# Antibody Fv substitutions at a surface of RAD9A

The antibody Fv described here covers a patch of β-strands, adjoining loops and a small helical segment on the cell cycle checkpoint control protein RAD9A. The surface is largely polar, mixing glutamines and charged residues with some hydrophobic side chains.

Target sequence: MKCLVTGGNVKVLGKAVHSLSRIGDELYLEPLEDGLSLRTVNSSRSAYACFLFAPLFFQQYQAATPGQDLLRCKILMKSFLSVFRSLAMLEKTVEKCCISLNGRSSRLVVQLHCKFGL

Starting Fv: VH: EVQLVESGGGLVKPGGSLRLSCAASGFTFIHHAMHWVRQTPEKRLEWVATIYVNMSDKYFPDSVKGRFTISRDNAKNSLYLQMNSLRAEDTAVYYCARLNMGPYYDETDYLDVWGQGTTVTVSS VL: DIVMTQTPLSLSVTPGQPASISCKSSQRLVDSFGESYLNWYLQKPGQSPQLLIYYFKKRFSGVPDRFSGSGSGTDFTLKISRVEAEDVGVYYCMQNLQYPWTFGGGTKVEIK

Predicted structure:
């Protein structure tokens, strides 16, 4: 899975992550043909929240790598949130956000591409 | 099997307009940015237009900016190039091409599938 | 705009012999990760272009291992270790670091 979020949608993604963090401590990230699913459940399992980011949300969206099955992962919410901690910084300095998950490397990589000279 | 099929080429007079179409099949069209690339009679390749999945990010070289527009219909798996105010130098074979992403975070994008091309001739 | 200059313009090769094609860019094609945004295409007679190499050195799926890409900064090379009859056509380099994306002028490869 690999996707690219640009412009104001980086802040929208950041807001979604902040909202999920108020509900649960674990993030389920699932790339689907219909979009990227971000999901969490509270500790009592009495409530859950899900955001589905349709392909139109992204500049580029590839749910599967050629020749590989769809991957999904569970990560600590605070780890993912640390990338999106400051919404003001995301709005002012970040131009693009790339999220990638590759089964061979067993790694989730999040990259923020920033501008200089604000 | 992945296919891109261009259509809509022809002979047109300078100042005229033409609309090219590209029909996509065999892949999830809404997952890919799409491009138009042309090949001049001198066999030079020139990038002409880009449209990303979000349809708001579109790019053109200065040579066609303001004259060409790009659009896509994701429900029909179709890419379009509207060419206005055509000039003799726009004479070329026009290819549509699919952008794909490398599988690793440190890999670049590439044009992996090209159509057969459609010929545009701008002549008096 | 980034200008891409290919040499030679044409190349006549005895079958089974190596061939080498140079591509030079007017500016560096490398970002902060050391990645080079250079691709190689082959256009066989009567066909549309097909991808051979992306990311300056990565072979595209199904491309024989006799094709290899190398280089750094502004100087890039496509090598064919043993030229075969099916390798005839025009080879183009292309940069996708920044818009406008630009192609080299092409190198025609023929069999003697």
């Amino acid at each position: 899975m690999k996707c690219l979020v640009t412009g104001g949608n980086v802040k929208v993604l950041g807001k979604a992550v902040h909202s999920l963090s108020r509900i649960g401590d674990e993030l389920y990230l699932e790339p689907l043909e219909d979009g990227l699913s971000l999901r969490t459940v509270n500790s009592s399992r009495s409530a859950y929240a899900c955001f589905l980011f349709a392909p139109l949300f992204f500049q580029q969206y590839q749910a599967a790598t050629p020749g590989q099955d769809l991957l999904r992962c569970k990560i600590l919410m605070k780890s993912f949130l640390s990338v999106f901690r400051s919404l003001a910084m995301l709005e002012k300095t970040v131009e693009k956000c790339c999220i990638s998950l590759n089964g061979r490397s067993s790694r989730l990589v999040v990259q923020l591409h920033c501008k200089f000279g604000l | 099997e992945v296919q891109l099929v261009e259509s809509g080429g022809g002979l047109v007079k300078p100042g005229g307009s033409l609309r090219l179409s590209c029909a996509a099949s065999g892949f999830t069209f809404i997952h890919h940015a799409m491009h138009w690339v042309r090949q001049t009679p001198e066999k030079r390749l020139e990038w002409v237009a880009t449209i990303y999945v979000n349809m708001s990010d579109k790019y053109f070289p200065d040579s066609v900016k303001g004259r060409f527009t790009i659009s896509r219909d994701n429900a029909k798996n179709s890419l379009y190039l509207q060419m206005n105010s055509l000039r003799a130098e726009d004479t070329a074979v026009y290819y549509c091409a699919r952008l794909n992403m490398g599988p690793y975070y440190d890999e670049t994008d590439y044009l992996d599938v090209w159509g057969q091309g459609t010929t545009v001739t701008v002549s008096s | 705009d980034i200008v891409m200059t290919q040499t030679p313009l044409s190349l006549s090769v005895t079958p089974g012999q190596p061939a080498s094609i140079s591509c030079k860019s007017s500016q560096r094609l490398v970002d902060s990760f050391g990645e080079s945004y250079l691709n190689w295409y082959l256009q066989k007679p009567g066909q549309s272009p097909q991808l051979l190499i992306y990311y300056f050195k990565k072979r595209f799926s199904g491309v024989p291992d006799r094709f290899s890409g190398s280089g750094s900064g502004t100087d890039f090379t496509l090598k064919i270790s043993r030229v075969e009859a099916e390798d005839v056509g025009v080879y183009y380099c292309m940069q996708n670091l920044q818009y406008p994306w630009t192609f080299g002028g092409g190198t025609k490869v023929e069999i003697k």

HC and LC mark residues of the antibody's heavy and light chains, and numbering is sequential along each chain shown rather than following an antibody scheme. All structures are computed, so every effect on binding is a prediction and not a measurement.

Each candidate is built on, and compared with, the current lead. At the outset this is the starting Fv, which cannot be placed reliably on RAD9A.

## HC P103S

Replacing proline with serine in CDR-H3 is predicted to impair binding. Serine frees the backbone from the proline ring and adds a hydroxyl, but neither version has a dependable bound structure to explain the loss. The starting Fv remains the current lead.

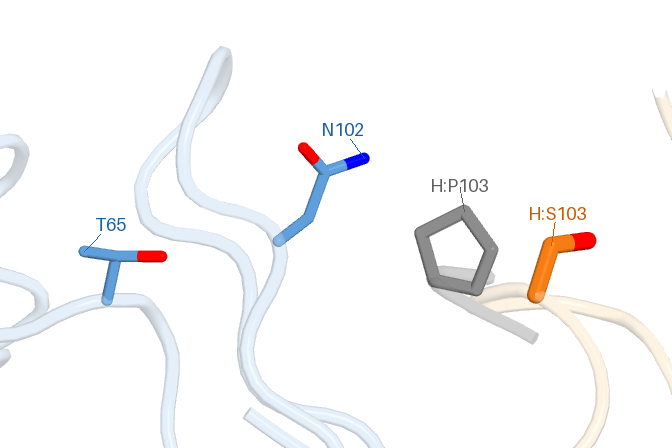
HC P103S is shown with the old side chain in gray, the new one in orange, and target T65 and N102 in blue. The close-ups each come from a single predicted structure, whose polar contacts are dashed; only those that persist from model to model count as bonds in the text.

## HC H31Y

Predicted affinity decreases when this CDR-H1 histidine becomes tyrosine. The substitution trades an imidazole for a larger phenol ring, whose contacts cannot be assigned while the Fv's placement is uncertain. Histidine is retained.

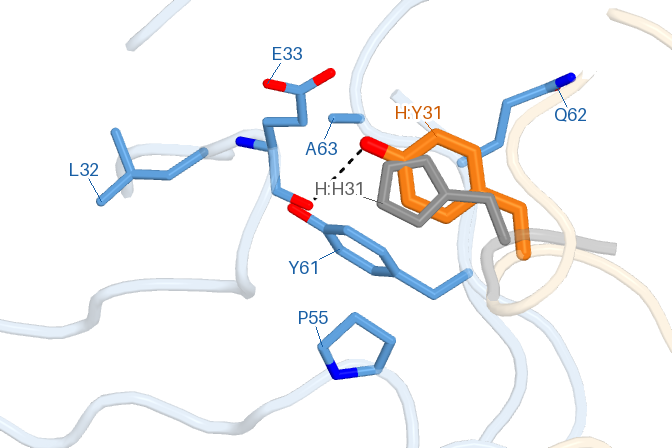
HC H31Y is shown with target L32, E33, P55, Y61, Q62 and A63.

## HC L99F + HC Y105N

Together, these CDR-H3 substitutions are predicted to diminish binding, and neither is kept. One introduces an aromatic ring and the other replaces a ring with a small amide. Their effects cannot be separated, and the binding mode stays unresolved.

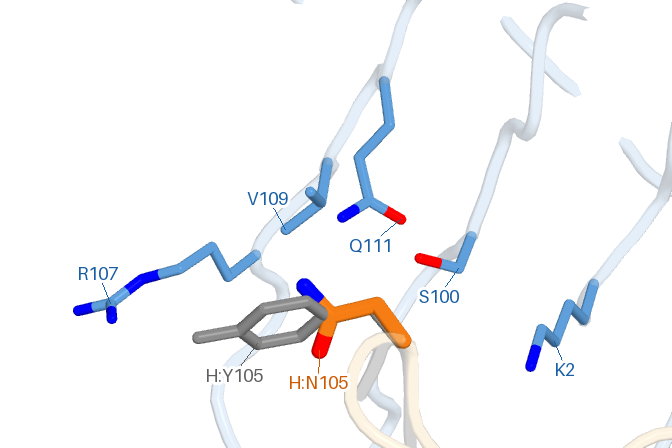
HC Y105N appears with target K2, S100, R107, V109 and Q111.

## HC G102R + HC Y104L

This CDR-H3 pair is predicted to impair binding and is set aside. Arginine puts bulk and positive charge in place of a flexible glycine, while leucine removes tyrosine's ring and hydroxyl. Either might disturb the loop, but no trustworthy complex is available to show how.

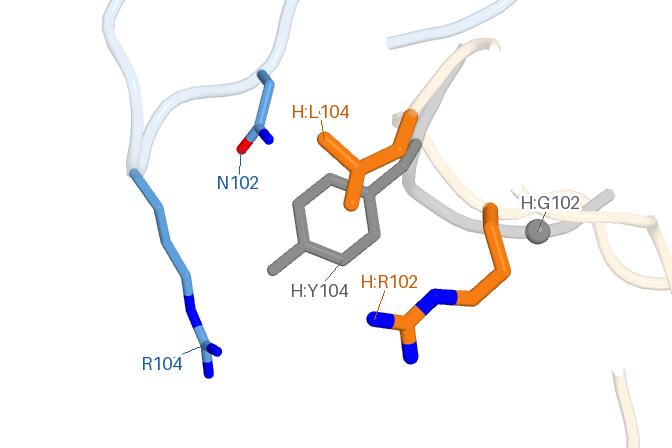
HC G102R + HC Y104L is drawn with target N102 and R104.

## HC Y59N

Predicted affinity is essentially unchanged with asparagine at this CDR-H2 position. The tyrosine ring may contribute little in this background, although the docking is uncertain with either residue. The current lead stays as it is.

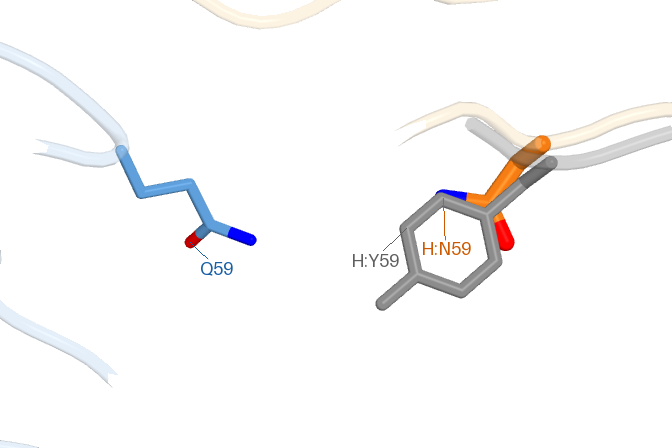
HC Y59N is shown with target Q59.

## HC H31Y + HC Y59S

Combining tyrosine in CDR-H1 with serine in CDR-H2 is predicted to diminish binding. HC H31Y is unfavorable alone and may account for the loss, but the serine is not tested separately and the contacts are undefined. Neither substitution carries forward.

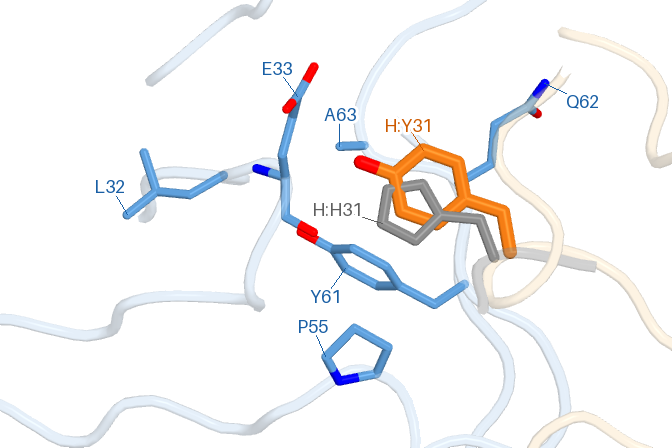
HC H31Y from this pair is drawn with target residues including E33, P55 and Y61.

## HC Y52W

Tryptophan in place of this CDR-H2 tyrosine is predicted to impair binding, so tyrosine stays. The indole offers more aromatic surface and lacks the hydroxyl. Without a settled orientation on the target, it is unclear which difference matters.

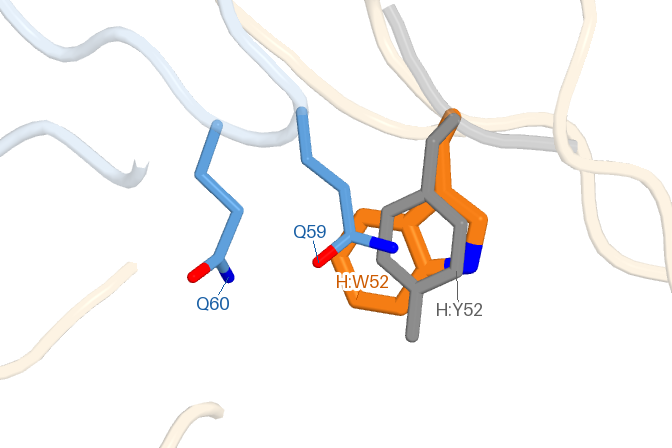
HC Y52W appears with target Q59 and Q60.

## HC Y52Q

With glutamine at the same position, predicted affinity decreases and the current lead is retained. Since a larger aromatic and a flexible amide both fare worse, tyrosine's size and shape may suit the site, though no reliable contacts support that inference here.

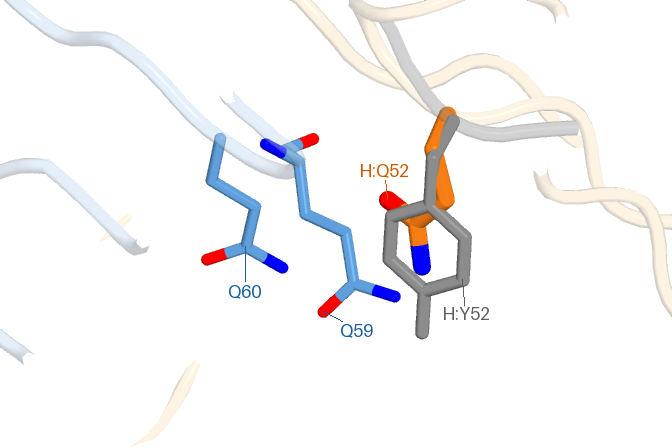
HC Y52Q appears with target Q59 and Q60.

## HC D57S + HC Y105T

This candidate is predicted to diminish binding and is dropped. Small hydroxyl side chains replace a carboxylate in CDR-H2 and a ring in CDR-H3, and the complex remains poorly defined. Both candidates lacking HC Y105 fare worse, but each carries a second substitution that could be responsible.

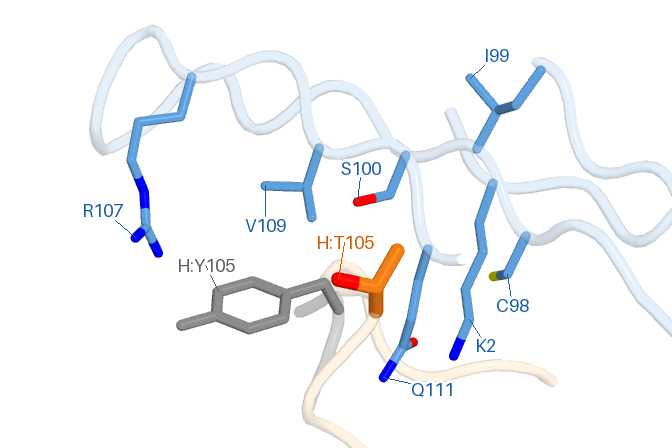
HC Y105T is shown with target residues including K2, S100, R107, V109 and Q111.

## HC D109R

Reversing this CDR-H3 charge is predicted to impair binding. Arginine is much longer than aspartate and donates hydrogen bonds where aspartate accepts them, but the uncertain placement leaves the cause open. Aspartate is kept.

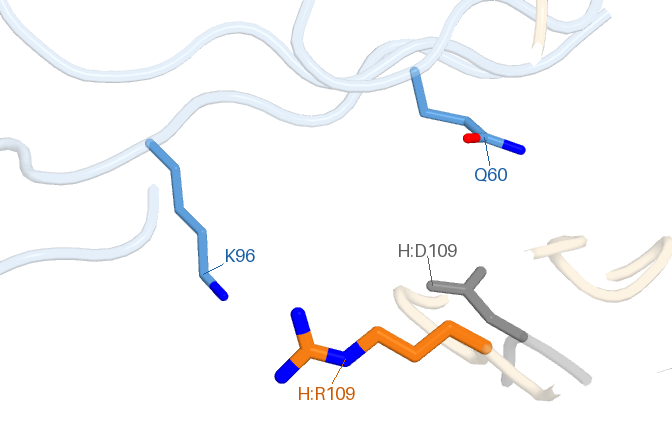
HC D109R is drawn with target Q60 and K96.

## HC P103A

Alanine in place of the CDR-H3 proline is predicted to boost binding greatly, and this candidate becomes the current lead. The previously unplaced Fv now adopts a well-defined pose, in which the backbone of HC A103 hydrogen bonds to target N102.

Removing proline relaxes the backbone and supplies an amide hydrogen. Serine does the same yet fares worse, so proline removal alone is not enough. Alanine's small nonpolar side chain may favor a suitable loop shape that serine does not.

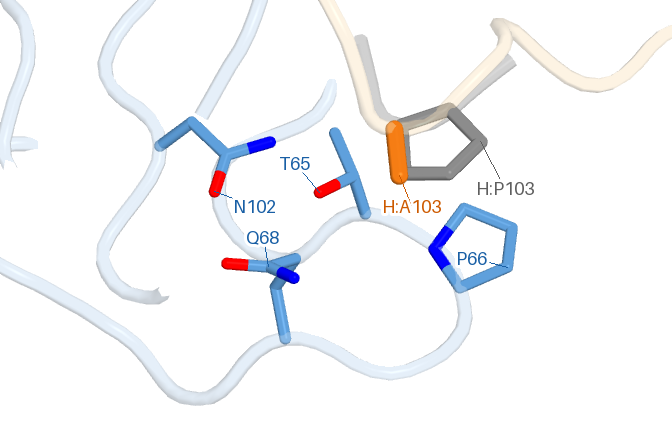
HC P103A is shown with target T65, P66, Q68 and N102.

## HC V53K

Predicted affinity decreases sharply with lysine at this CDR-H2 position. In the current lead, HC V53 rests against target P55 and Q60 and forms a backbone-to-backbone hydrogen bond with target Q59. With lysine, the Fv no longer has a reliable placement. A long, charged side chain probably fits poorly where compact, β-branched valine lets the backbones meet. Valine is retained.

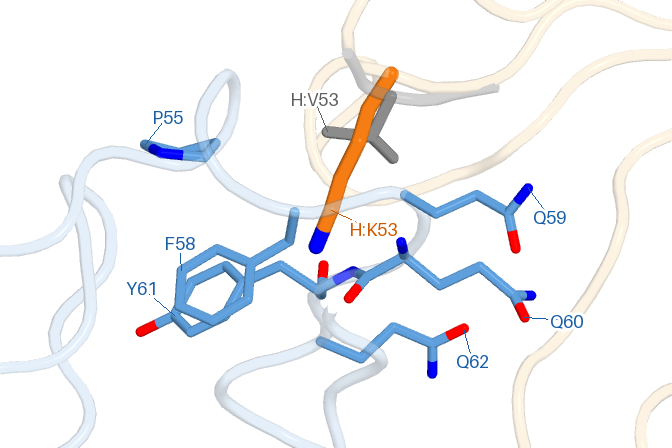
The HC V53K variant is laid onto the earlier design's pose, with target P55 and F58 through Q62.

## HC I30R + HC Y104E

These substitutions are jointly predicted to improve binding, and both join HC P103A in the current lead. In CDR-H1, HC I30 lies against target P55, whereas arginine forms a salt bridge with target D34 and a hydrogen bond to the backbone of target E33. In CDR-H3, glutamate keeps the position's backbone hydrogen bond to target K2 and replaces tyrosine's packing against target N102 with a hydrogen bond.

Elsewhere, HC T28 loses its hydrogen bond and packing with target E33, and HC H31 loses contact with target Q62. The new polar interactions plausibly outweigh these losses, but neither substitution can be credited alone.

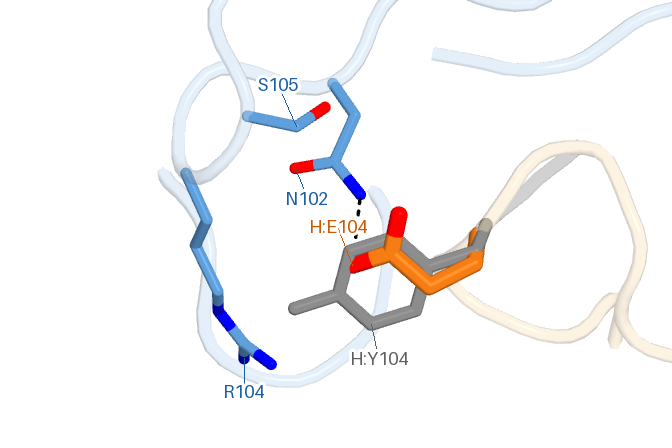
HC Y104E is drawn with target N102, R104 and S105.

## HC H31M

Methionine at this CDR-H1 position is predicted to diminish binding, so histidine stays. HC H31 hydrogen bonds to the backbone of target E33 and nestles against target E33, P55 and Y61. Methionine preserves the packing with target E33 and Y61 but loses the other interactions. Nearby, packing against target Q59 shifts from HC N54 to HC V53.

Taken with the earlier tyrosine result, this suggests that the site prefers a compact ring with histidine's hydrogen-bonding geometry.

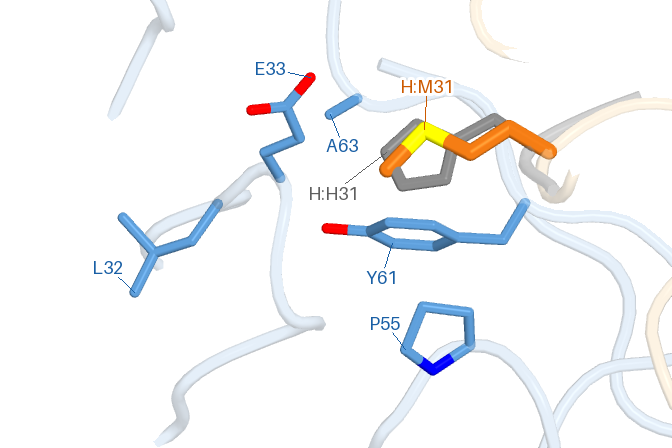
HC H31M appears with target L32, E33, P55, Y61 and A63.

## HC Y110V + LC S32R

This pair leaves predicted affinity about the same and is not adopted. In CDR-H3, HC Y110 only grazes target P66, and valine makes no persistent contact. In CDR-L1, LC S32 has no stable target partner, whereas arginine hydrogen bonds to and lies against target H113. HC H32 also gains packing with target Q62.

The added contacts do not explain the neutral result, and opposing effects of the two substitutions remain possible.

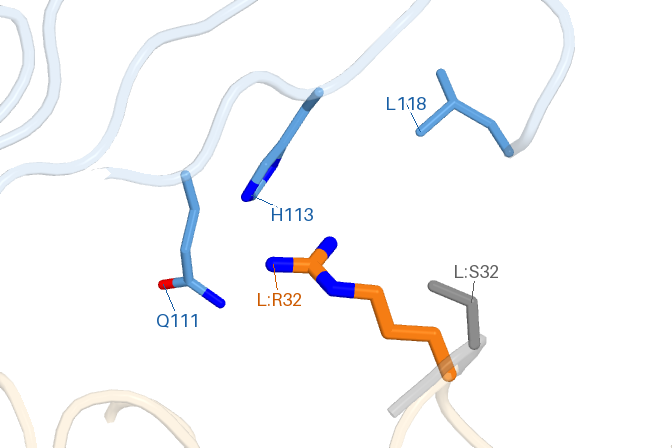
LC S32R is shown with target Q111, H113 and L118.

## LC F33K

Predicted affinity increases when this CDR-L1 phenylalanine becomes lysine, and the substitution enters the current lead. Phenylalanine only brushes target Q111, and lysine makes similarly marginal contact with target Q111 and H113. These contacts are too slight to explain the gain, although lysine may suit a polar interface edge better than a hydrophobic ring does.

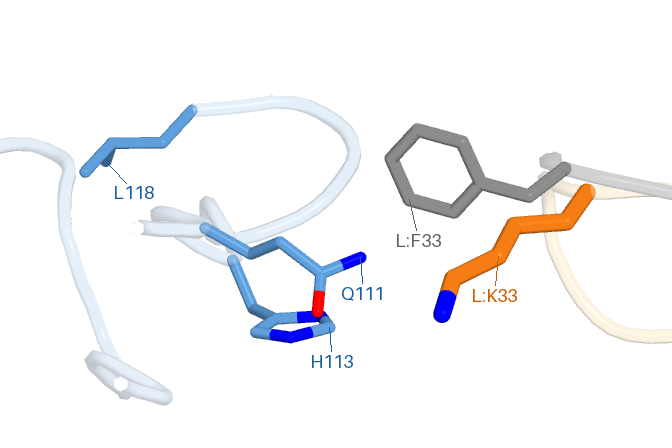
LC F33K is shown with target Q111, H113 and L118.

## HC I30R + HC P103A + HC Y104E + LC F33K

The highest-ranked design carries these four substitutions. Relative to the starting Fv, they are predicted to improve binding by a wide margin, and the interface is modeled with confidence.

Final Fv: VH: EVQLVESGGGLVKPGGSLRLSCAASGFTFRHHAMHWVRQTPEKRLEWVATIYVNMSDKYFPDSVKGRFTISRDNAKNSLYLQMNSLRAEDTAVYYCARLNMGAEYDETDYLDVWGQGTTVTVSS VL: DIVMTQTPLSLSVTPGQPASISCKSSQRLVDSKGESYLNWYLQKPGQSPQLLIYYFKKRFSGVPDRFSGSGSGTDFTLKISRVEAEDVGVYYCMQNLQYPWTFGGGTKVEIK

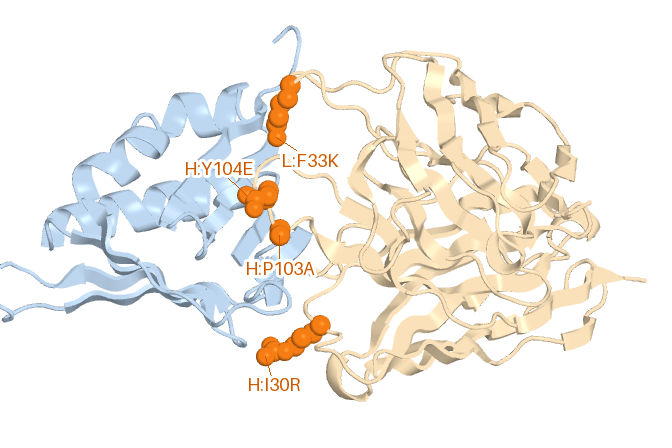
The whole final complex shows RAD9A in pale blue and the Fv in pale orange, with side chains that differ from the start as orange spheres.

## What the predictions favor on RAD9A

The predictions favor an interface carried by the heavy chain, with CDR-H2 lying close along the target backbone. HC V53 and HC N54 form main-chain hydrogen bonds with target Q59 and F58, respectively. Around them, the aromatic HC Y52 covers target Q59 and Q60, the hydrophobic HC M55 meets target L56, and HC D57 hydrogen bonds to target Q59.

In CDR-H1, the favored design faces the acidic target loop at E33 and D34 with a long cation, HC R30, and a small hydrogen-bonding ring, HC H31.

In CDR-H3, alanine is preferred at HC position 103, perhaps for loop shape, since its hydrogen bond is not among the final interface contacts. The backbones of HC G102, E104 and E107 engage target K2, while HC M101 lies across target K2, Q60 and Q62. The acidic HC E104 and D109 hydrogen bond to target N102 and Q60, respectively, and the HC Y105 ring rests on target V109. At the periphery, lysine is favored over phenylalanine at LC position 33.

The predictions argue most strongly against lysine at HC position 53, and also against methionine at HC position 31. With less structural support, they disfavor proline or serine at HC position 103, tyrosine at HC position 31, tryptophan or glutamine at HC position 52, and arginine at HC position 109.